The target is the ubiquinol-cytochrome c chaperone domain-containing protein from Alphaproteobacteria.

Target sequence: MSLQSMFGRSKTQVAVDRIYQIAVDQARTSDLYEKYGVPDTVDGRFEMVTLHIFLVLRRLKGAKSPGRDISQALFDYMFEDMDLSLREMGAGDMGVGKRVKAMVQAFYGRVASYEEGLAAKGDVLAKAIERNVFGTVDAPGCAAARLAEYVRIQDQALSDIPREQIEQAAFNYGPMT

Starting minibinder: FDAPEILRQIMALRSMEPDEGIATLKRLIKQVEDAEVTDEEMDDKLFLLAIAKTNLNMLEPVN

A model of the two together, with the target as the first chain:
Amino acid sequence: MSLQSMFGRSKTQVAVDRIYQIAVDQARTSDLYEKYGVPDTVDGRFEMVTLHIFLVLRRLKGAKSPGRDISQALFDYMFEDMDLSLREMGAGDMGVGKRVKAMVQAFYGRVASYEEGLAAKGDVLAKAIERNVFGTVDAPGCAAARLAEYVRIQDQALSDIPREQIEQAAFNYGPMT
Amino acid sequence: FDAPEILRQIMALRSMEPDEGIATLKRLIKQVEDAEVTDEEMDDKLFLLAIAKTNLNMLEPVN
């Protein structure tokens, strides 16, 4: 632990940095905004990063180490201030700010809704996308339906990649639809 | 309702075997869900549920 901190980043941390960059690069693909209609705003860009990180975490569900360690570190990486607070937690106080608490709650909300959508038939996933990405609760439009299809394709593409390659950051997301 | 202690227990599960961690997270989630909290404690309750459920999701297999 402390020796790794003194001499550089662990193998897990190097992999996590690379996985995060792969996810961000995919989330910044212009087609998501120009073709799929994701709002090109700070919120829309954050939703795309969140979605793509979710897909990696989903691929690593139930994995033993190193996949388990990478999942935990990837979550901590997204919420950098929280990881520092948890490591320095003192008596009687969690040390976690309100902003980080709200971000973690929002993140879990996305995870829960996308997991439900991917497990269900029909338009459950499109409804989750409509709510989370497009900000409405009405019946999903064509944009949300197309993005739901994109998500299912990416989920399948990642599931076809051996976990070892995910863990080594030796992968890419699947094709655009 | 001791939020720092519950958070410490959640974080300690990261070094447990997955099956043991899953069982303990489910118990902690139930404990937090059942806890009666003040308005000031509600943010901590919701945060603890979110972080525990996210960790549970990562440990459980897809099926």

All structures and effects on binding described here are computed, not measured.

With p.Phe47Ile, predicted affinity decreases sharply. In the starting design, Phe47 on the binder's third helix lies against target Met82, Met94, Val96, Lys101 and Val104. The candidate cannot be placed reliably on the target, perhaps because a shorter, branched side chain cannot span what the ring covers. The starting design remains the baseline.

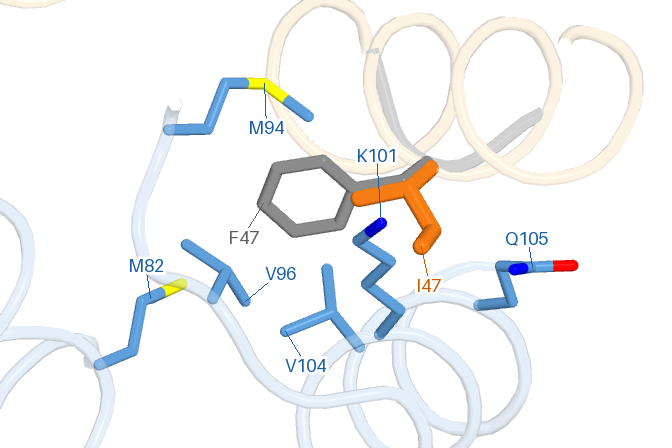
The p.Phe47Ile mutation overlaid on the baseline pose, with the old side chain gray, the new one orange, and target residues including Met82, Met94, Lys101 and Val104 blue. The close-ups each come from a single predicted structure, whose polar contacts are dashed; some don't hold up in repeat predictions, and the text doesn't count them.

Computed binding goes up with p.Asp43Glu + p.Val62Tyr, and both mutations enter the baseline. On helix 3, Asp43 only grazes the target, whereas the longer glutamate reaches target Lys98 and forms a salt bridge with Lys101. In the binder's tail, Val62 touches only target Lys61; tyrosine keeps that contact and hydrogen-bonds to target Arg58 and Glu115, although binder Asn57 loses its own bond to Glu115. Either mutation could account for the gain.

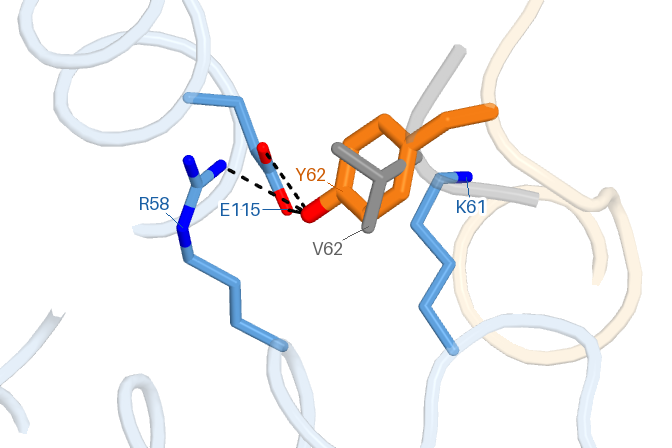
The p.Val62Tyr mutation beside target Arg58, Lys61 and Glu115.

The pair p.Ala50Ser + p.Ile51Ser is expected to hurt badly and is dropped. In the baseline, these helix 3 residues make nonpolar contacts, Ala50 with target Val104, Gln105 and Tyr108, and Ile51 with target Phe75. No dependable complex emerges with the serines, plausibly because they put hydroxyls on a surface better suited to hydrocarbon.

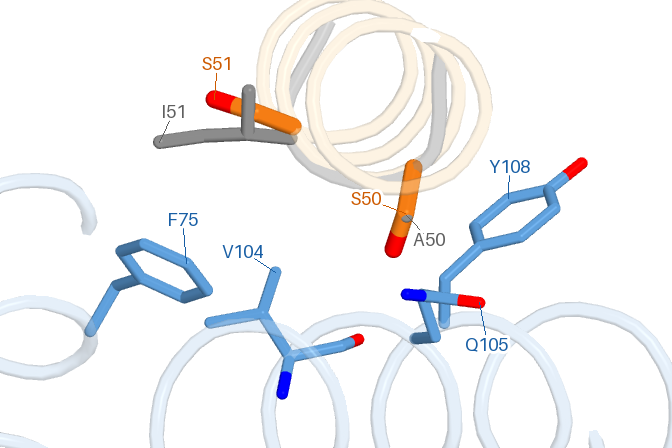
The p.Ala50Ser + p.Ile51Ser candidate overlaid on the baseline pose, with target Phe75, Val104, Gln105 and Tyr108.

With p.Asn57Trp, predicted affinity increases greatly, and this candidate becomes the baseline. Near the end of helix 3, the asparagine hydrogen-bonds to target Lys61 and touches Val111. Tryptophan retains the backbone bond to Lys61, settles among target Phe54, Leu57, Arg58, Lys61 and Val111, and hydrogen-bonds to Glu115. The indole seems to fill a pocket that asparagine leaves largely empty, offering both a broad nonpolar face and an NH for the carboxylate.

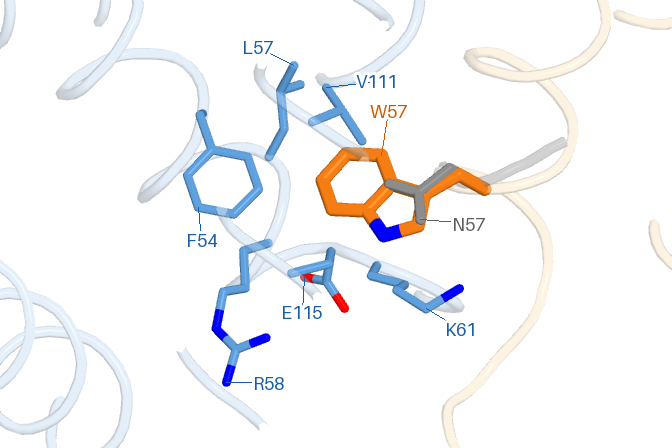
The p.Asn57Trp mutation among target Phe54, Leu57, Arg58, Lys61, Val111 and Glu115.

For p.Phe47Glu + p.Leu59Trp, computed binding goes down steeply, so neither is kept. Binder Phe47 now rests on target Lys101 and Val104, and glutamate holds only the lysine. At the end of helix 3, Trp59 leans on target Arg68 as leucine does, but the backbone of binder Leu13 loses its bond to that arginine. A charge beside a nonpolar patch is a likely cost, though the tryptophan may contribute.

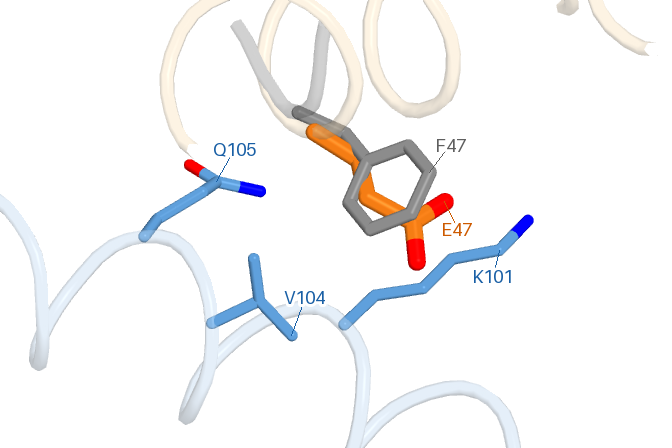
The p.Phe47Glu mutation with target Lys101, Val104 and Gln105.

The candidate p.Arg14Tyr + p.Trp57His is expected to reduce affinity severely and is set aside. Arg14, on helix 1, lies along target Gln72 and pairs with Asp76, a salt bridge that tyrosine cannot make. Histidine also offers much less surface than binder Trp57. Without a trustworthy model of this complex, both explanations remain conjecture.

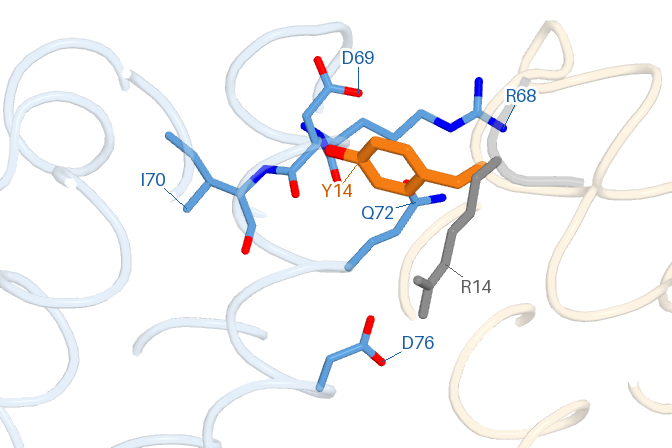
The p.Arg14Tyr mutation overlaid on the baseline pose, near target Arg68, Gln72 and Asp76.

With p.Thr54Ala + p.Trp57Tyr, predicted affinity is about unchanged, and the baseline stands. On helix 3, Thr54 touches target Phe75 and Phe107, while alanine reaches only Phe75. Tyrosine reproduces most of the tryptophan's contacts, including the hydrogen bond to target Glu115, but misses target Phe54. This suggests that the pocket accepts another large aromatic with a hydrogen-bond donor.

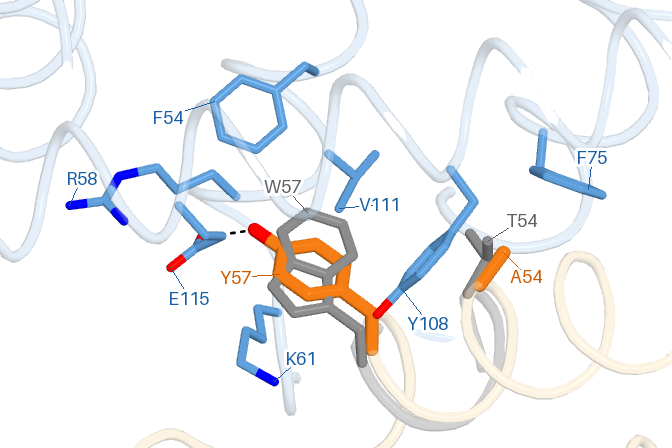
The p.Thr54Ala + p.Trp57Tyr candidate with target residues including Phe54, Phe75, Val111 and Glu115.

The mutation p.Glu60Asp is expected to hurt and is not retained. Either residue in this binder loop bonds to target Lys61 through its backbone. The difference appears at binder Tyr62, which loses its hydrogen bonds to target Arg58 and Glu115, so the shorter side chain may act indirectly by altering how the tail lies.

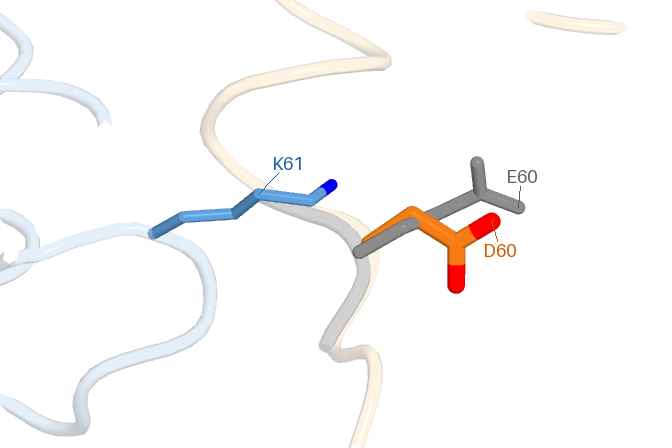
The p.Glu60Asp mutation next to target Lys61.

Predicted affinity decreases with p.Arg14Gln + p.Phe47Val, leaving the baseline as it is. Glutamine still lies against target Gln72 but, being neutral, gives up the salt bridge to Asp76. Valine touches target Lys101 and Gln105 and no longer reaches Val104. Both losses could matter, and this candidate does not separate them.

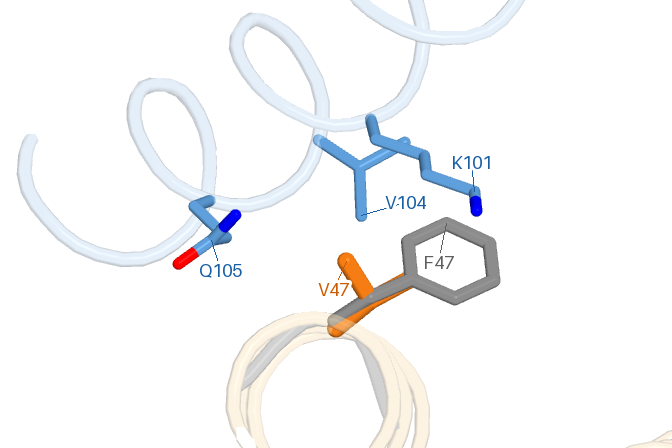
The p.Phe47Val mutation facing target Lys101, Val104 and Gln105.

For p.Leu46Lys + p.Phe47Ile, computed binding goes down, and the pair is discarded. Binder position 46, on helix 3, only skims target Gln105 with either side chain. Binder Ile47 trades target Val104 for Gln105, while binder Glu43 comes away from target Lys98 and Lys101. The missing ring is the likelier cause, since the same isoleucine is unfavorable by itself in the starting design.

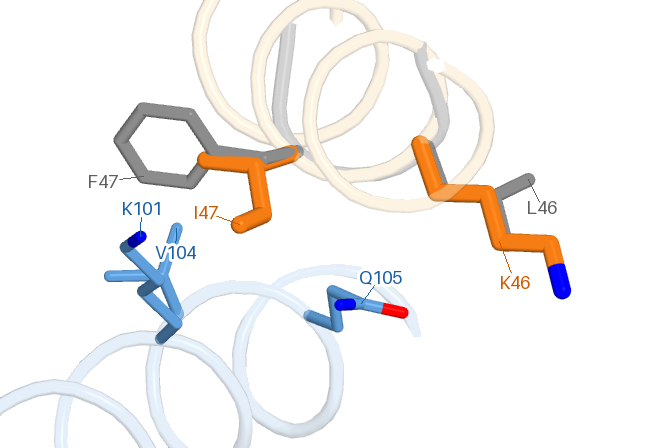
The p.Leu46Lys + p.Phe47Ile candidate with target Lys101, Val104 and Gln105.

Combining p.Phe47Arg + p.Ile51Leu is expected to reduce affinity greatly, and neither goes forward. Arginine loses target Val104 and brings a positive charge alongside target Lys101, whose salt bridge with binder Asp44 disappears. Binder position 51 meanwhile shifts from target Val104, its partner in this baseline, to Phe75. Charge repulsion may be compounding the loss of aromatic packing.

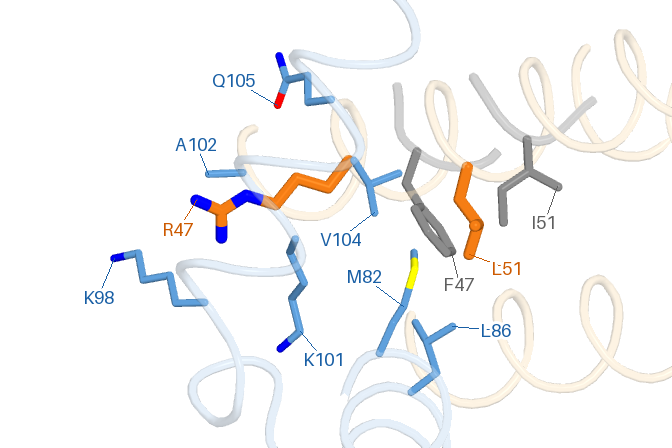
The p.Phe47Arg + p.Ile51Leu candidate with target residues including Met82, Lys98, Lys101 and Val104.

With p.Glu17Ser + p.Glu43Gln, computed binding holds roughly steady, and the baseline is retained. Binder loop position 17 hardly meets target Arg68 either way, and Gln43 sits more loosely than glutamate against target Lys98 and Lys101. The charge at binder position 43 appears dispensable, hinting that Tyr62 matters more in the earlier pair.

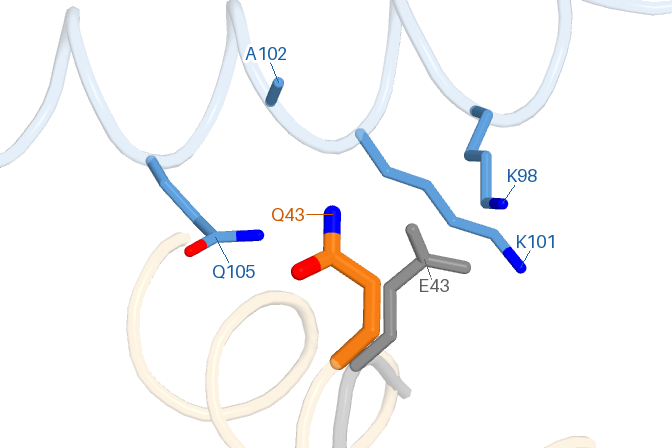
The p.Glu43Gln mutation near target Lys98, Lys101, Ala102 and Gln105.

The candidate p.Leu13Thr + p.Pro18Gln is expected to enhance affinity and becomes the baseline. On helix 1, threonine preserves leucine's backbone bond to target Arg68, and neighboring binder Arg14 gains one as well. At the start of helix 2, Pro18 merely brushes that target arginine, whereas glutamine's amide reaches the backbone of target Gly62. The added hydrogen bonds plausibly explain the gain, though neither mutation is tested alone.

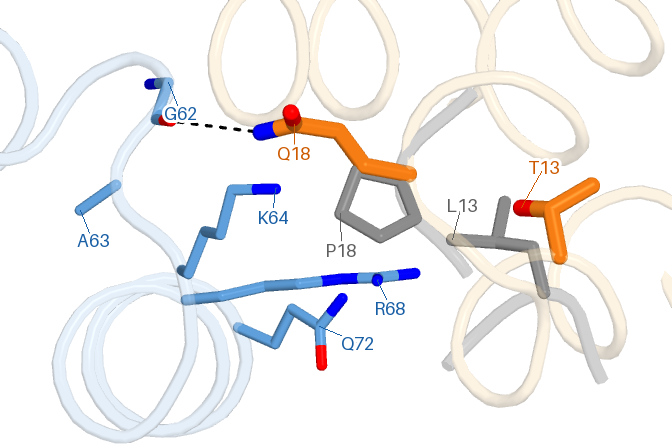
The p.Leu13Thr + p.Pro18Gln candidate with target Gly62, Ala63, Lys64, Arg68 and Gln72.

Predicted affinity scarcely moves with p.Leu59Glu, so leucine stays. Glutamate keeps the contact with target Arg68 and adds a salt bridge to it, plus a hydrogen bond to target Gln72. However, binder Arg14 loses its backbone bond to Arg68, and binder Gln18 switches from target Gly62 to Ala63 and Lys64. These exchanges, along with the cost of desolvating a charge, may cancel the benefit.

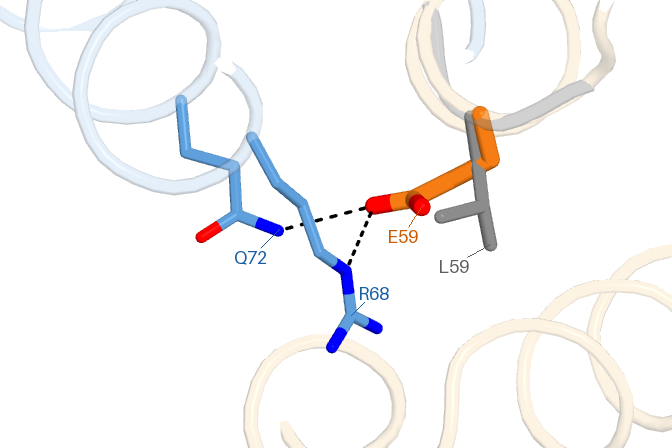
The p.Leu59Glu mutation beside target Arg68 and Gln72.

The mutation p.Lys53Phe is expected to make little difference and is not adopted. Both side chains rest on target Tyr108 from helix 3, and binder Gln18 picks up a bond to target Lys64 without evident benefit. Lysine's methylene chain probably supplies as much useful packing here as the ring.

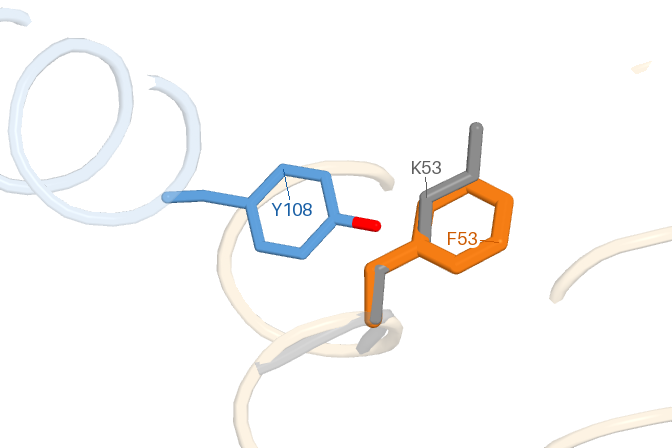
The p.Lys53Phe mutation against target Tyr108.

With p.Arg14Asn + p.Met58His, predicted affinity decreases, and the baseline holds. Asparagine gains a hydrogen bond to target Gln72 but forfeits the salt bridge with Asp76. On helix 3, Met58 nestles against target Leu57, Ser71 and Phe75; histidine loses Phe75 while bonding to target Ser71 and the backbone of Leu57 and Leu60. The new polar contacts apparently do not repay the lost charge pair and nonpolar packing.

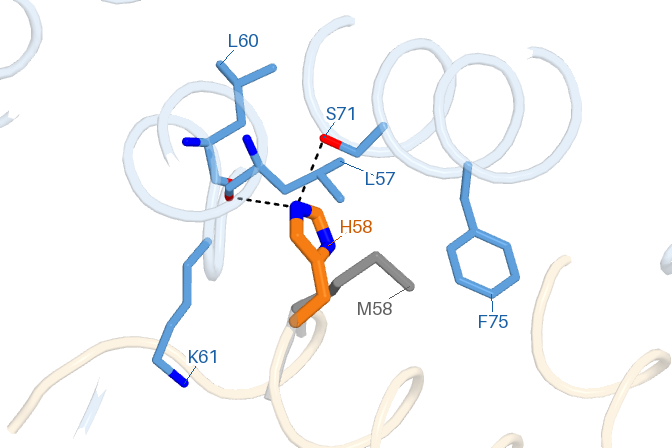
The p.Met58His mutation among target Leu57, Leu60, Lys61, Ser71 and Phe75.

Computed binding stays about level with p.Glu43Ile, which is not carried forward. In this baseline, glutamate makes only glancing contact with target Lys98, Lys101 and Gln105, and isoleucine does the same. That fits a tolerant position at the rim of the interface.

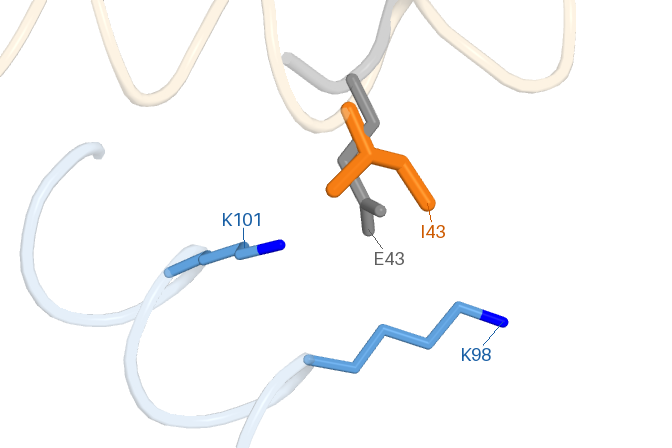
The p.Glu43Ile mutation near target Lys98 and Lys101.

The best design overall carries p.Leu13Thr + p.Pro18Gln + p.Asp43Glu + p.Asn57Trp + p.Val62Tyr. Its interface is modelled with confidence, and its predicted affinity is far above that of the start.

Final sequence: FDAPEILRQIMATRSMEQDEGIATLKRLIKQVEDAEVTDEEMEDKLFLLAIAKTNLWMLEPYN

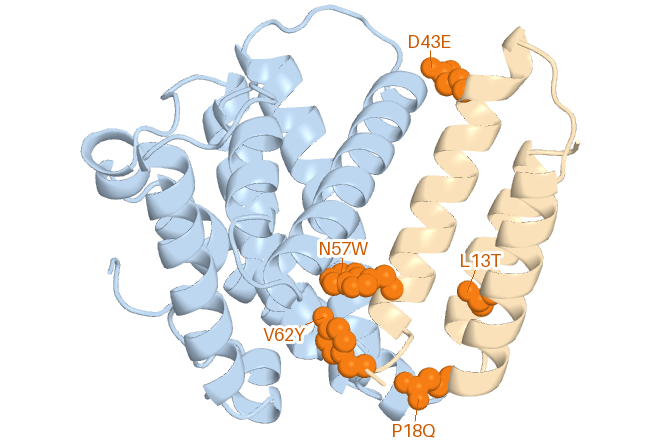
The whole final complex, with the target pale blue, the binder pale orange and the side chains that differ from the start as orange spheres.

Against this target, the predictions favor two aromatic anchors on binder helix 3. Position 57 suits a large ring that can hydrogen-bond to target Glu115, with tryptophan best supported and tyrosine a plausible alternative. Position 47 suits phenylalanine against target Lys101 and Val104; every candidate with a branched or charged residue there fares worse. Paired mutations also point, less directly, to nonpolar residues at binder positions 50, 51 and 58, and to arginine at 14 for the salt bridge with target Asp76.

Around that core, the predictions favor binder Tyr62 reaching target Arg58 and Glu115, glutamate over aspartate at binder position 60, and binder Thr13 with Gln18 engaging target Arg68 and Gly62. Binder positions 17, 43, 53, 54 and 59 each tolerate at least one substitution. The main thing to avoid is giving up an aromatic anchor, nonpolar packing or the Arg14 charge, even in exchange for extra hydrogen bonds.